The surface covered by the binder lay across the β-strands and neighbouring loops of a TRAM domain-containing protein from Methanosarcinaceae. It mixed aromatic and aliphatic side chains with charged ones.

Target sequence: MSEVNESDRFECVVINVIDSLMWKGVVVEETRSGGRVYFGKVKPDNFNYGPGDILYLGVKKLPYGTEEMSAEVSLYDSEDRKLDWTFI

Starting nanobody (VHH): QVQLQESGGGLVEAGGSLRLSCLGSGLDFDGNSVGWFRQAPGKEREFVASIQGFVGITNYADSVKGRFTISRDNAKNTVYLQMSSLKPEDTAVYYCAGKESVDSKVWGQGTQVTVSS

Computed backbone of the complex, before any changes:
């Protein structure tokens, strides 16, 4: 297993966008692993991405987690601005 | 302001069951991204279970797999932790944490679970 740093970024591709009047959800796929993550609070006013667009994931291992790979995952744009986060 | 309120803790004999509830209030609470954590006296807070996404993807610490189940009721803004086959080592204060906004998280005050042998 490779070490994961909070400053590391992992390329992902937008797979699907779930649109509503107030909120936009997005499914991304991390390019290396093919792992998929859903973000459910990406605000529409700040989110102008669609399928095929490139975004970035950051991973923070939860403090005092077990050996399980429990983490907070955050979604970033190319300027390293945080767009959303979730538990995994 | 977002607030989380845990409830359902108590004293139970080993082998018993409890259901914890995490009630959210506030405009930005996202019941789709909630985690349960616990902290025993003299120990660090540890991850127990999480639920994420509209499809309800769940994760569990190995120590609770098969015994604990996380679920949610979005109409009630509530996430549940059903605990079964409880052991003395499950004794802890249980906290829920939720997504408040795109860049912030909120914690509840905790509920005590005590499992007697």

All structures and effects on binding described here were computed, not measured. Residues are numbered sequentially along each chain, without an antibody scheme. Every swap was made in the binder, on the best design so far, called the incumbent. The starting design could not be placed reliably on the target.

## Step 1: positions 102 and 104

Proline in place of Val102 and tyrosine in place of Ser104, both in CDR3, were predicted to be unfavorable for binding. Neither design had a dependable pose, so contacts could not explain the loss. Both swaps were dropped.

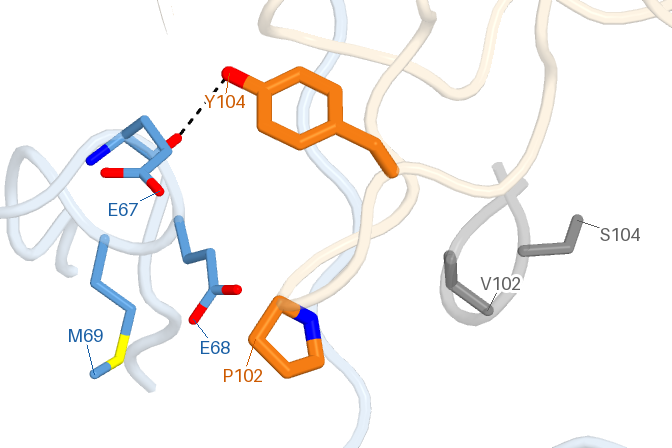
Proline in place of Val102 and tyrosine in place of Ser104, with the old binder laid onto the new pose, old side chains gray, new ones orange and target Glu67, Glu68 and Met69 blue. The close-ups each come from a single predicted structure, whose polar contacts are dashed; the text follows the consensus of the predictions, so the two can differ.

## Step 2: positions 53 and 103

The variant with proline in place of Gly53 (CDR2) and serine in place of Asp103 (CDR3) was predicted to bind far better. A well-defined complex emerged, with Pro53 against target Tyr38 and Ser103 grazing target Lys82 and Trp85. Proline may have stiffened CDR2, or shedding a negative charge may have helped near target Asp84. The pair entered the incumbent together.

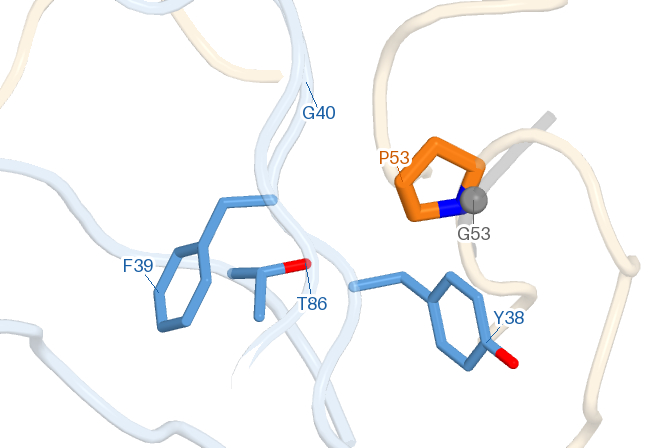
Proline in place of Gly53, with target Tyr38, Phe39, Gly40 and Thr86.

## Step 3: positions 33 and 104

Arginine in place of Ser33 (CDR1) and methionine in place of Ser104 gave a large predicted regression and were discarded. Ser33 had hydrogen-bonded to target Thr86 and the backbone of target Phe87, also resting against the latter, whereas Ser104 only brushed target Trp85. The variant had no reliable pose, perhaps because arginine overfilled a snug site.

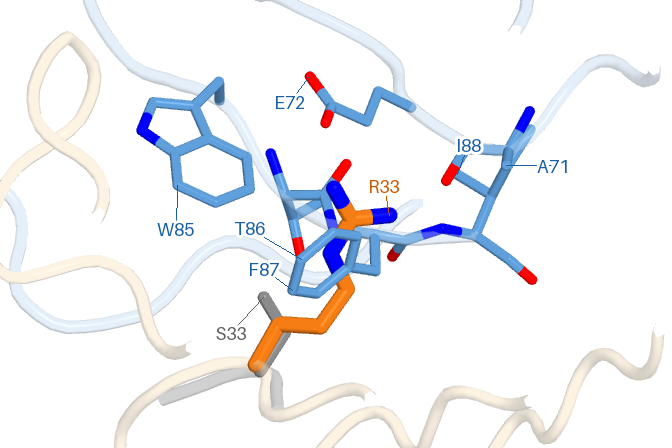
Arginine in place of Ser33, overlaid on the earlier pose, with target Thr86 and Phe87.

## Step 4: positions 97 and 99

Carrying isoleucine in place of Ala97 and glutamate in place of Lys99, both in CDR3, the binder was expected to be much weaker. Ala97 had sat against target Phe87. Lys99 had formed a salt bridge with target Asp84, lain against target Trp85 and hydrogen-bonded to the target backbone at Gly40 and Trp85. Glutamate reverses the charge and cannot donate those bonds, a plausible reason the pose became uncertain. The incumbent stayed.

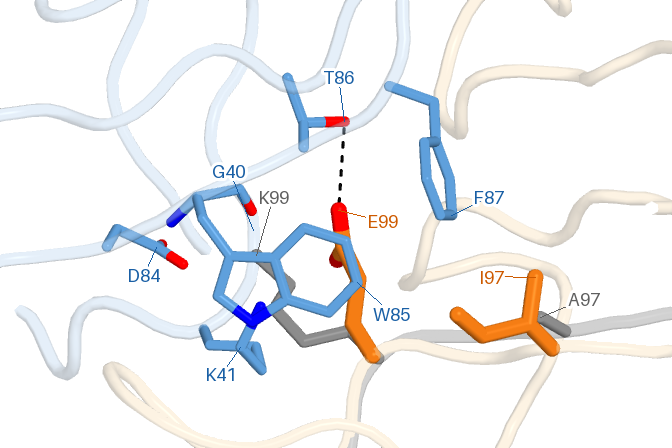
Glutamate in place of Lys99 and isoleucine in place of Ala97, with target Asp84, Trp85 and Phe87.

## Step 5: positions 55 and 101

Threonine in place of Val55 (CDR2) and isoleucine in place of Ser101 (CDR3) were computed to be strongly unfavorable and were dropped. Val55 had leaned on target Tyr38, and the Ser101 backbone had hydrogen-bonded to target Trp85. No trustworthy pose remained, possibly because branched isoleucine disturbed the loop shape behind that bond.

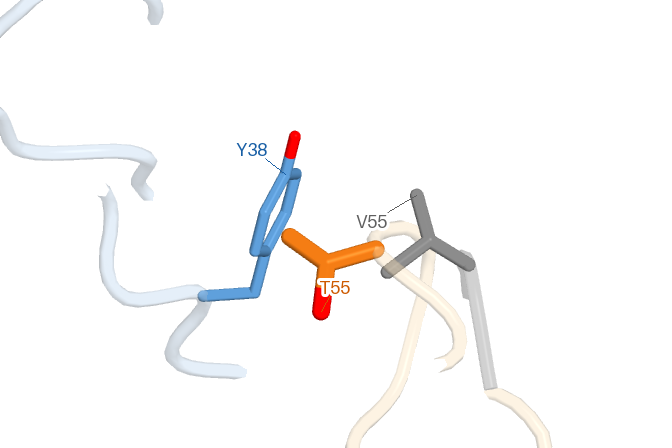
Threonine in place of Val55, overlaid on the earlier pose, with target Tyr38.

## Step 6: positions 55 and 101

The variant with isoleucine in place of Val55 and tyrosine in place of Ser101 was predicted to bind far worse and was set aside. The same contacts with target Tyr38 and Trp85 were at stake, and the pose was again unresolved. Since isoleucine resembles valine, bulk at 101 seemed the likelier cause.

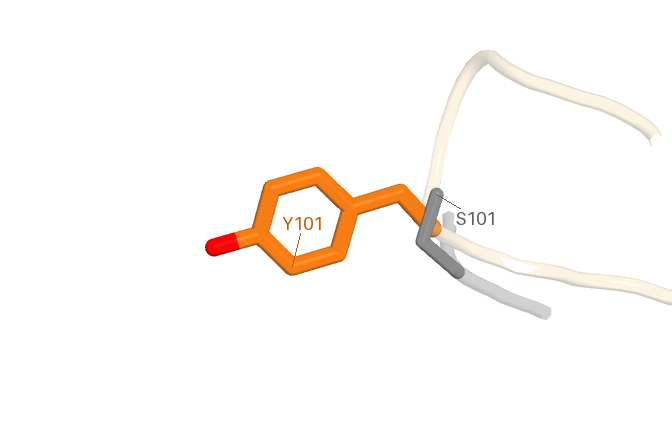
Tyrosine in place of Ser101, with no target residue near enough to draw.

## Step 7: positions 26 and 54

Threonine in place of Gly26 (CDR1) and methionine in place of Phe54 (CDR2) brought a modelled regression. Position 26 lost its light touch on target Lys41. Met54 kept target Ile18 and Trp23 and traded target Gly25 for Tyr38. Pro53 gained target Trp23, and the Ser104 backbone bonded to target Trp85, so the contacts did not readily explain the decline. Neither swap was kept.

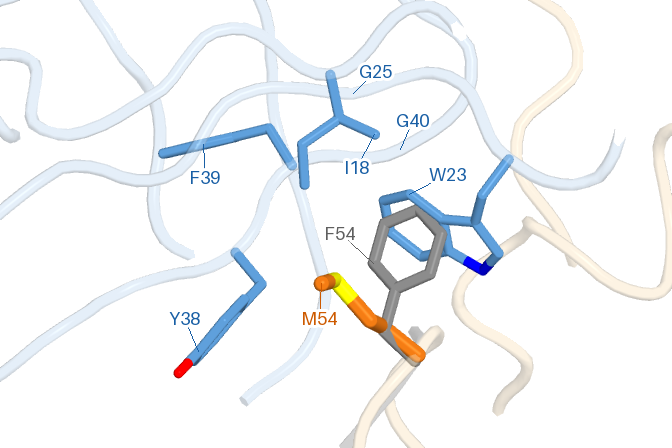
Methionine in place of Phe54, with target Ile18, Trp23 and Tyr38.

## Step 8: positions 59 and 104

With aspartate in place of both Asn59 (CDR2) and Ser104, the binder was expected to be much weaker. Asn59 had rested on target Ile88 and hydrogen-bonded to its backbone, while Ser104 skimmed target Trp85. The variant could not be placed reliably, perhaps because the added negative charge suited this acidic target poorly. The incumbent stood.

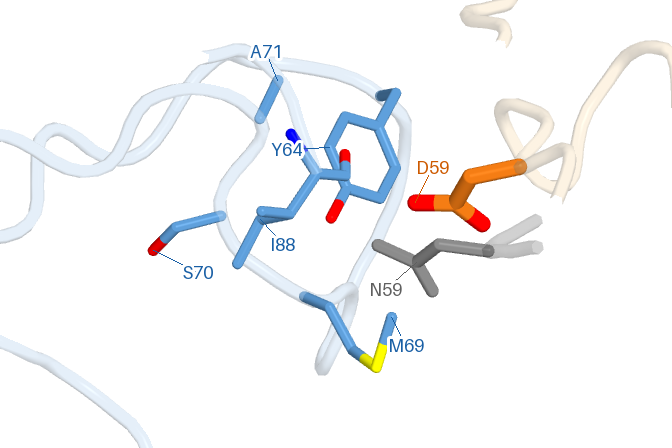
Aspartate in place of Asn59, with target Ser70 and Ile88.

## Step 9: positions 31 and 55

Tyrosine in place of Gly31 (CDR1) and serine in place of Val55 were predicted to be favorable, and both joined the incumbent. Local contacts did not explain why. Position 31 exchanged a backbone hydrogen bond with target Lys41 for a slight touch on target Gly40, position 55 left target Tyr38, and Phe54 left target Ile18.

The benefit may have arisen elsewhere: Leu27 now met target Val42 and Asn59 bonded to the backbone of target Ser70, although binder Asp62 approached the like-charged target Glu67.

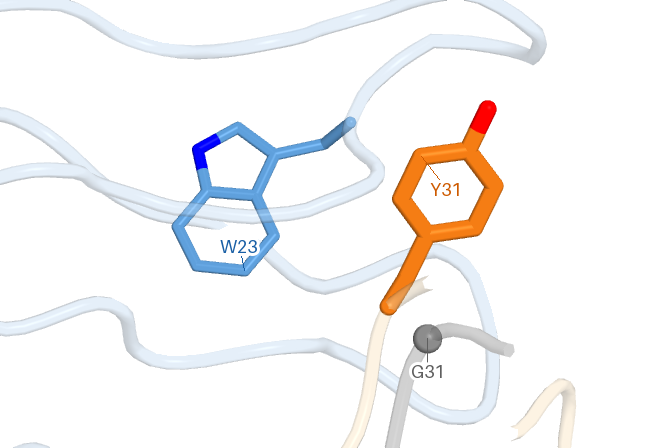
Tyrosine in place of Gly31, with target Trp23.

## Step 10: positions 99 and 103

The variant with proline in place of Lys99 and aspartate in place of Ser103 was predicted to bind far worse and was rejected. Proline could supply neither lysine's hydrogen bonds nor its salt bridge to target Asp84, and aspartate restored the starting charge at a position bordering target Lys82 and Trp85. Either might have explained the lack of a settled pose.

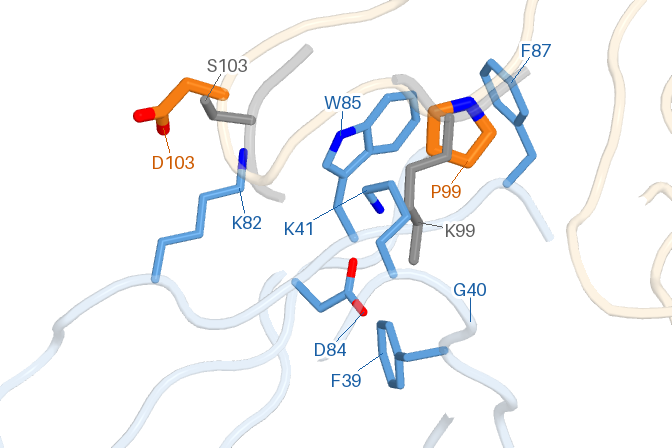
Proline in place of Lys99 and aspartate in place of Ser103, with target Gly40, Asp84 and Trp85.

## Step 11: positions 31 and 33

Phenylalanine in place of Tyr31 and threonine in place of Ser33 produced a large computed regression. Position 31 moved from target Gly40 to target Met22 and Trp23. Thr33 still touched target Phe87 but lost serine's hydrogen bonds, suggesting that even an extra methyl group fitted poorly. In the binder framework, Glu46 lost its bond to target Gly65, and Phe47 traded target Met69 and Ala71 for Ser70. Both swaps were dropped.

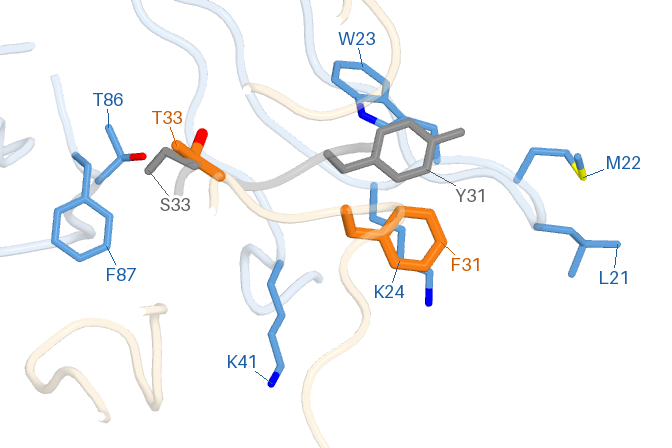
Phenylalanine in place of Tyr31 and threonine in place of Ser33, with target Trp23, Thr86 and Phe87.

## Step 12: positions 33 and 101

Carrying tyrosine in place of Ser33 and tryptophan in place of Ser101, the binder was expected to be far weaker. Both serines had hydrogen-bonded along the target strand from Trp85 to Phe87. Large rings probably prevented that close approach, and no credible pose was found. The incumbent stayed.

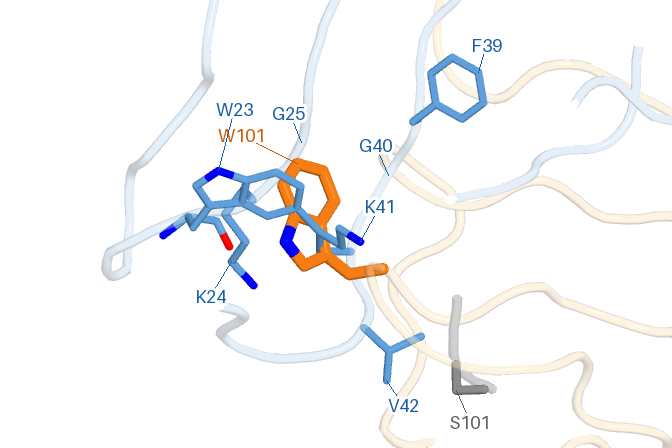
Tryptophan in place of Ser101, overlaid on the earlier pose, with target Trp23, Gly40 and Lys41.

## Step 13: positions 30 and 102

Arginine in place of Asp30 (CDR1) and lysine in place of Val102 were predicted to be about neutral and were not retained. Position 30 had no lasting target contact either way. Lys102 lay against target Leu83 and Asp84 as valine had, presumably using its aliphatic stem. A new contact between binder Glu44 and target Pro63 brought no evident benefit.

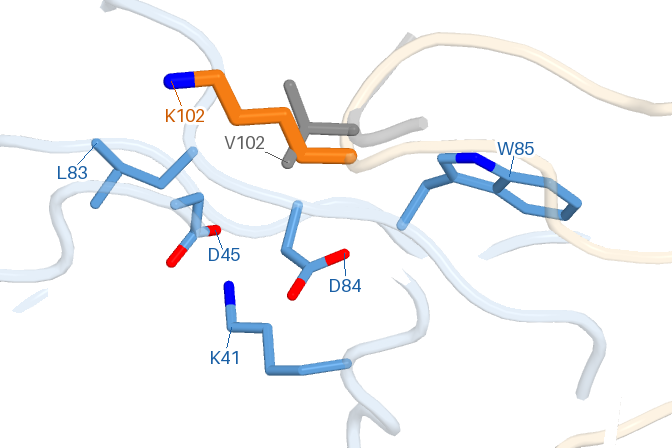
Lysine in place of Val102, with target Leu83 and Asp84.

## Step 14: positions 103 and 104

The variant with alanine in place of Ser103 and aspartate in place of Ser104 was predicted to bind worse and was discarded. Position 103 still grazed target Lys82 and Trp85, and 104 kept the incumbent's backbone hydrogen bond to target Trp85. The cost may have been indirect, as Ser50 lost target Phe87 and Asn59 lost target Ser70 and Ile88, though Glu46 gained target Pro63 and Ala97 gained target Phe87.

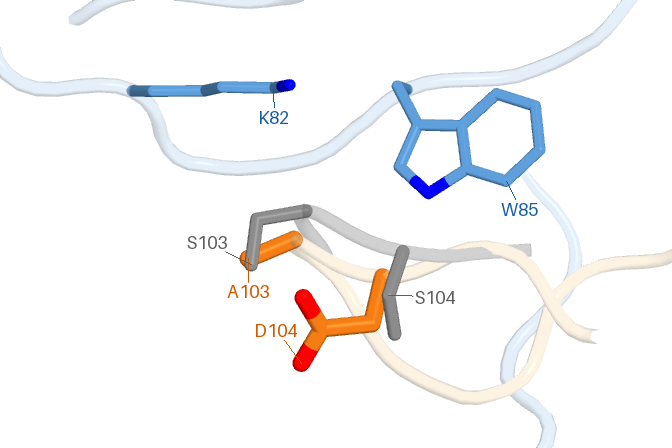
Alanine in place of Ser103 and aspartate in place of Ser104, with target Lys82 and Trp85.

## Step 15: positions 31 and 102

Leucine in place of Tyr31 and arginine in place of Val102 gave a steep predicted regression and were dropped. Leu31 met target Trp23 and bonded through its backbone to target Tyr38. Arg102 gave up target Leu83 and formed a salt bridge with target Asp45. Asn32 gained a bond to target Lys41, while Asn59 lost its bond to target Ser70. These mixed changes did not account for so large a fall.

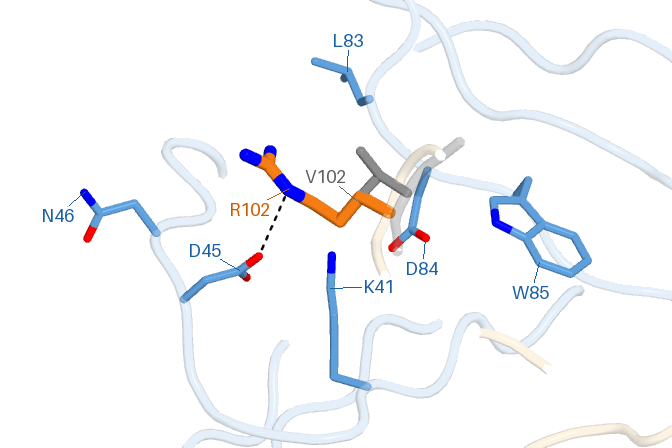
Arginine in place of Val102, with target Asp45, Leu83 and Asp84.

## Step 16: positions 53 and 54

With aspartate in place of Pro53 and tyrosine in place of Phe54, the binder was expected to be much weaker. Both positions kept target Tyr38, and Tyr54 added target Ile18 and Trp23. However, Leu27 left target Val42, and target Phe87 lost its hydrogen bond with binder Ser33 and its packing with binder Ser50. Losing proline's rigidity may have shifted the fit. The incumbent stood.

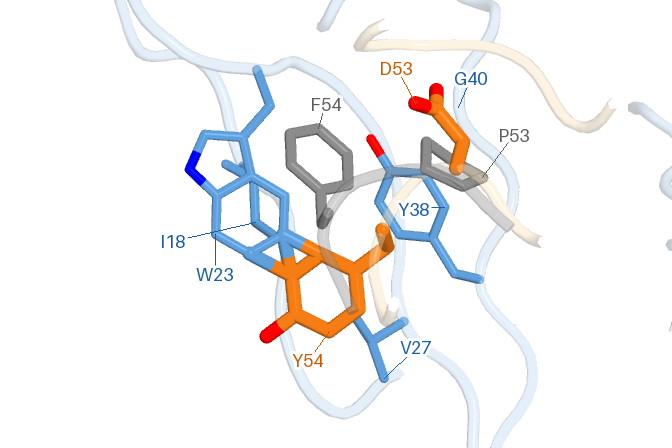
Tyrosine in place of Phe54 and aspartate in place of Pro53, the old binder laid onto the new pose, with target Ile18, Trp23 and Tyr38.

## Step 17: positions 31 and 101

Phenylalanine in place of Tyr31 and glutamate in place of Ser101 were computed to be strongly unfavorable and were rejected. Tyr31 had brushed target Gly40 and the Ser101 backbone had bonded to target Trp85, but the variant had no dependable pose. Glutamate may have been repelled by target Asp84, although Phe31 had now appeared in both this loss and that of step 11.

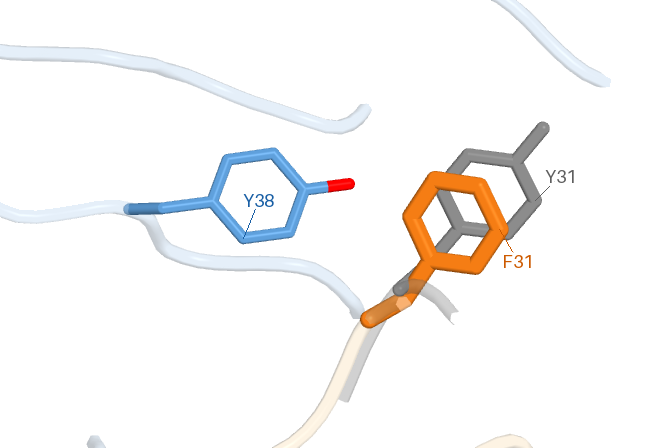
Phenylalanine in place of Tyr31, with target Tyr38.

## Step 18: positions 27 and 102

The variant with tyrosine in place of Leu27 (CDR1) and lysine in place of Val102 was predicted to bind better and became the incumbent. Tyr27 rested on target Val42 as leucine had. Lys102 kept target Leu83 but not Asp84, and Asn59 let go of target Ile88. Lys102 had been part of a neutral pair in step 13, hinting that the broader ring at 27 helped, but neither swap was tried alone.

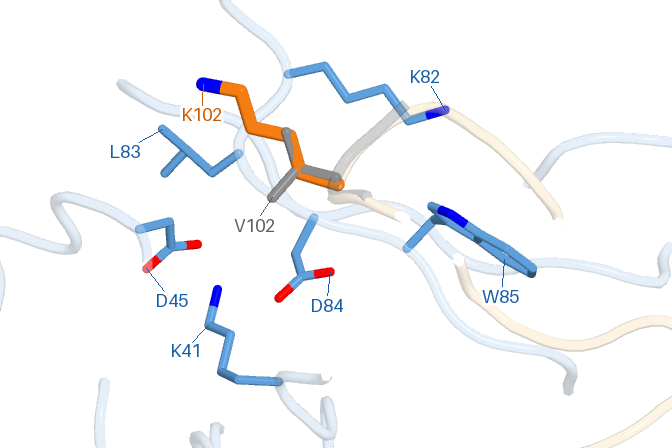
Lysine in place of Val102, with target Asp45, Leu83 and Asp84.

## What the predictions favored

The step 18 design was the best overall, predicted to bind far better than the start. It carried Tyr27, Tyr31, Pro53, Ser55, Lys102 and Ser103.

Final sequence: QVQLQESGGGLVEAGGSLRLSCLGSGYDFDYNSVGWFRQAPGKEREFVASIQPFSGITNYADSVKGRFTISRDNAKNTVYLQMSSLKPEDTAVYYCAGKESKSSKVWGQGTQVTVSS

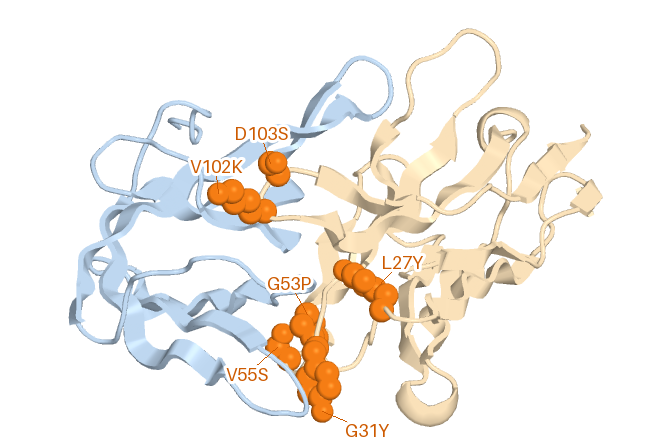
The final complex, with the target pale blue, the binder pale orange and side chains that differ from the start as orange spheres.

The predictions favored a close fit along the target stretch from Leu83 to Ile88. Binder Lys99 supplied a long, positive side chain for target Asp84 and the target backbone at Gly40 and Trp85. Small serines suited position 33, which bonded to target Thr86 and Phe87, and position 101, whose backbone met target Trp85. Binder Gln52 held target Ile88, and binder Lys105 lay against target Trp85 and Phe87 while pairing with target Glu72.

Around that stretch, the favored binder offered rings: Pro53, Phe54 and Tyr31 for the target patch of Trp23 and Tyr38, and Tyr27 for target Val42. Framework Phe37 and Phe47 covered target Leu62, and framework Glu46, Ala61 and Asp62 met target Tyr64, though none of these was varied.

Because swaps came in pairs, the cautions remained inferences. The predictions argued against replacing Lys99, enlarging Ser33 or Ser101, putting phenylalanine or leucine at 31, or placing acidic side chains at binder positions 53, 59, 99, 101, 103 or 104.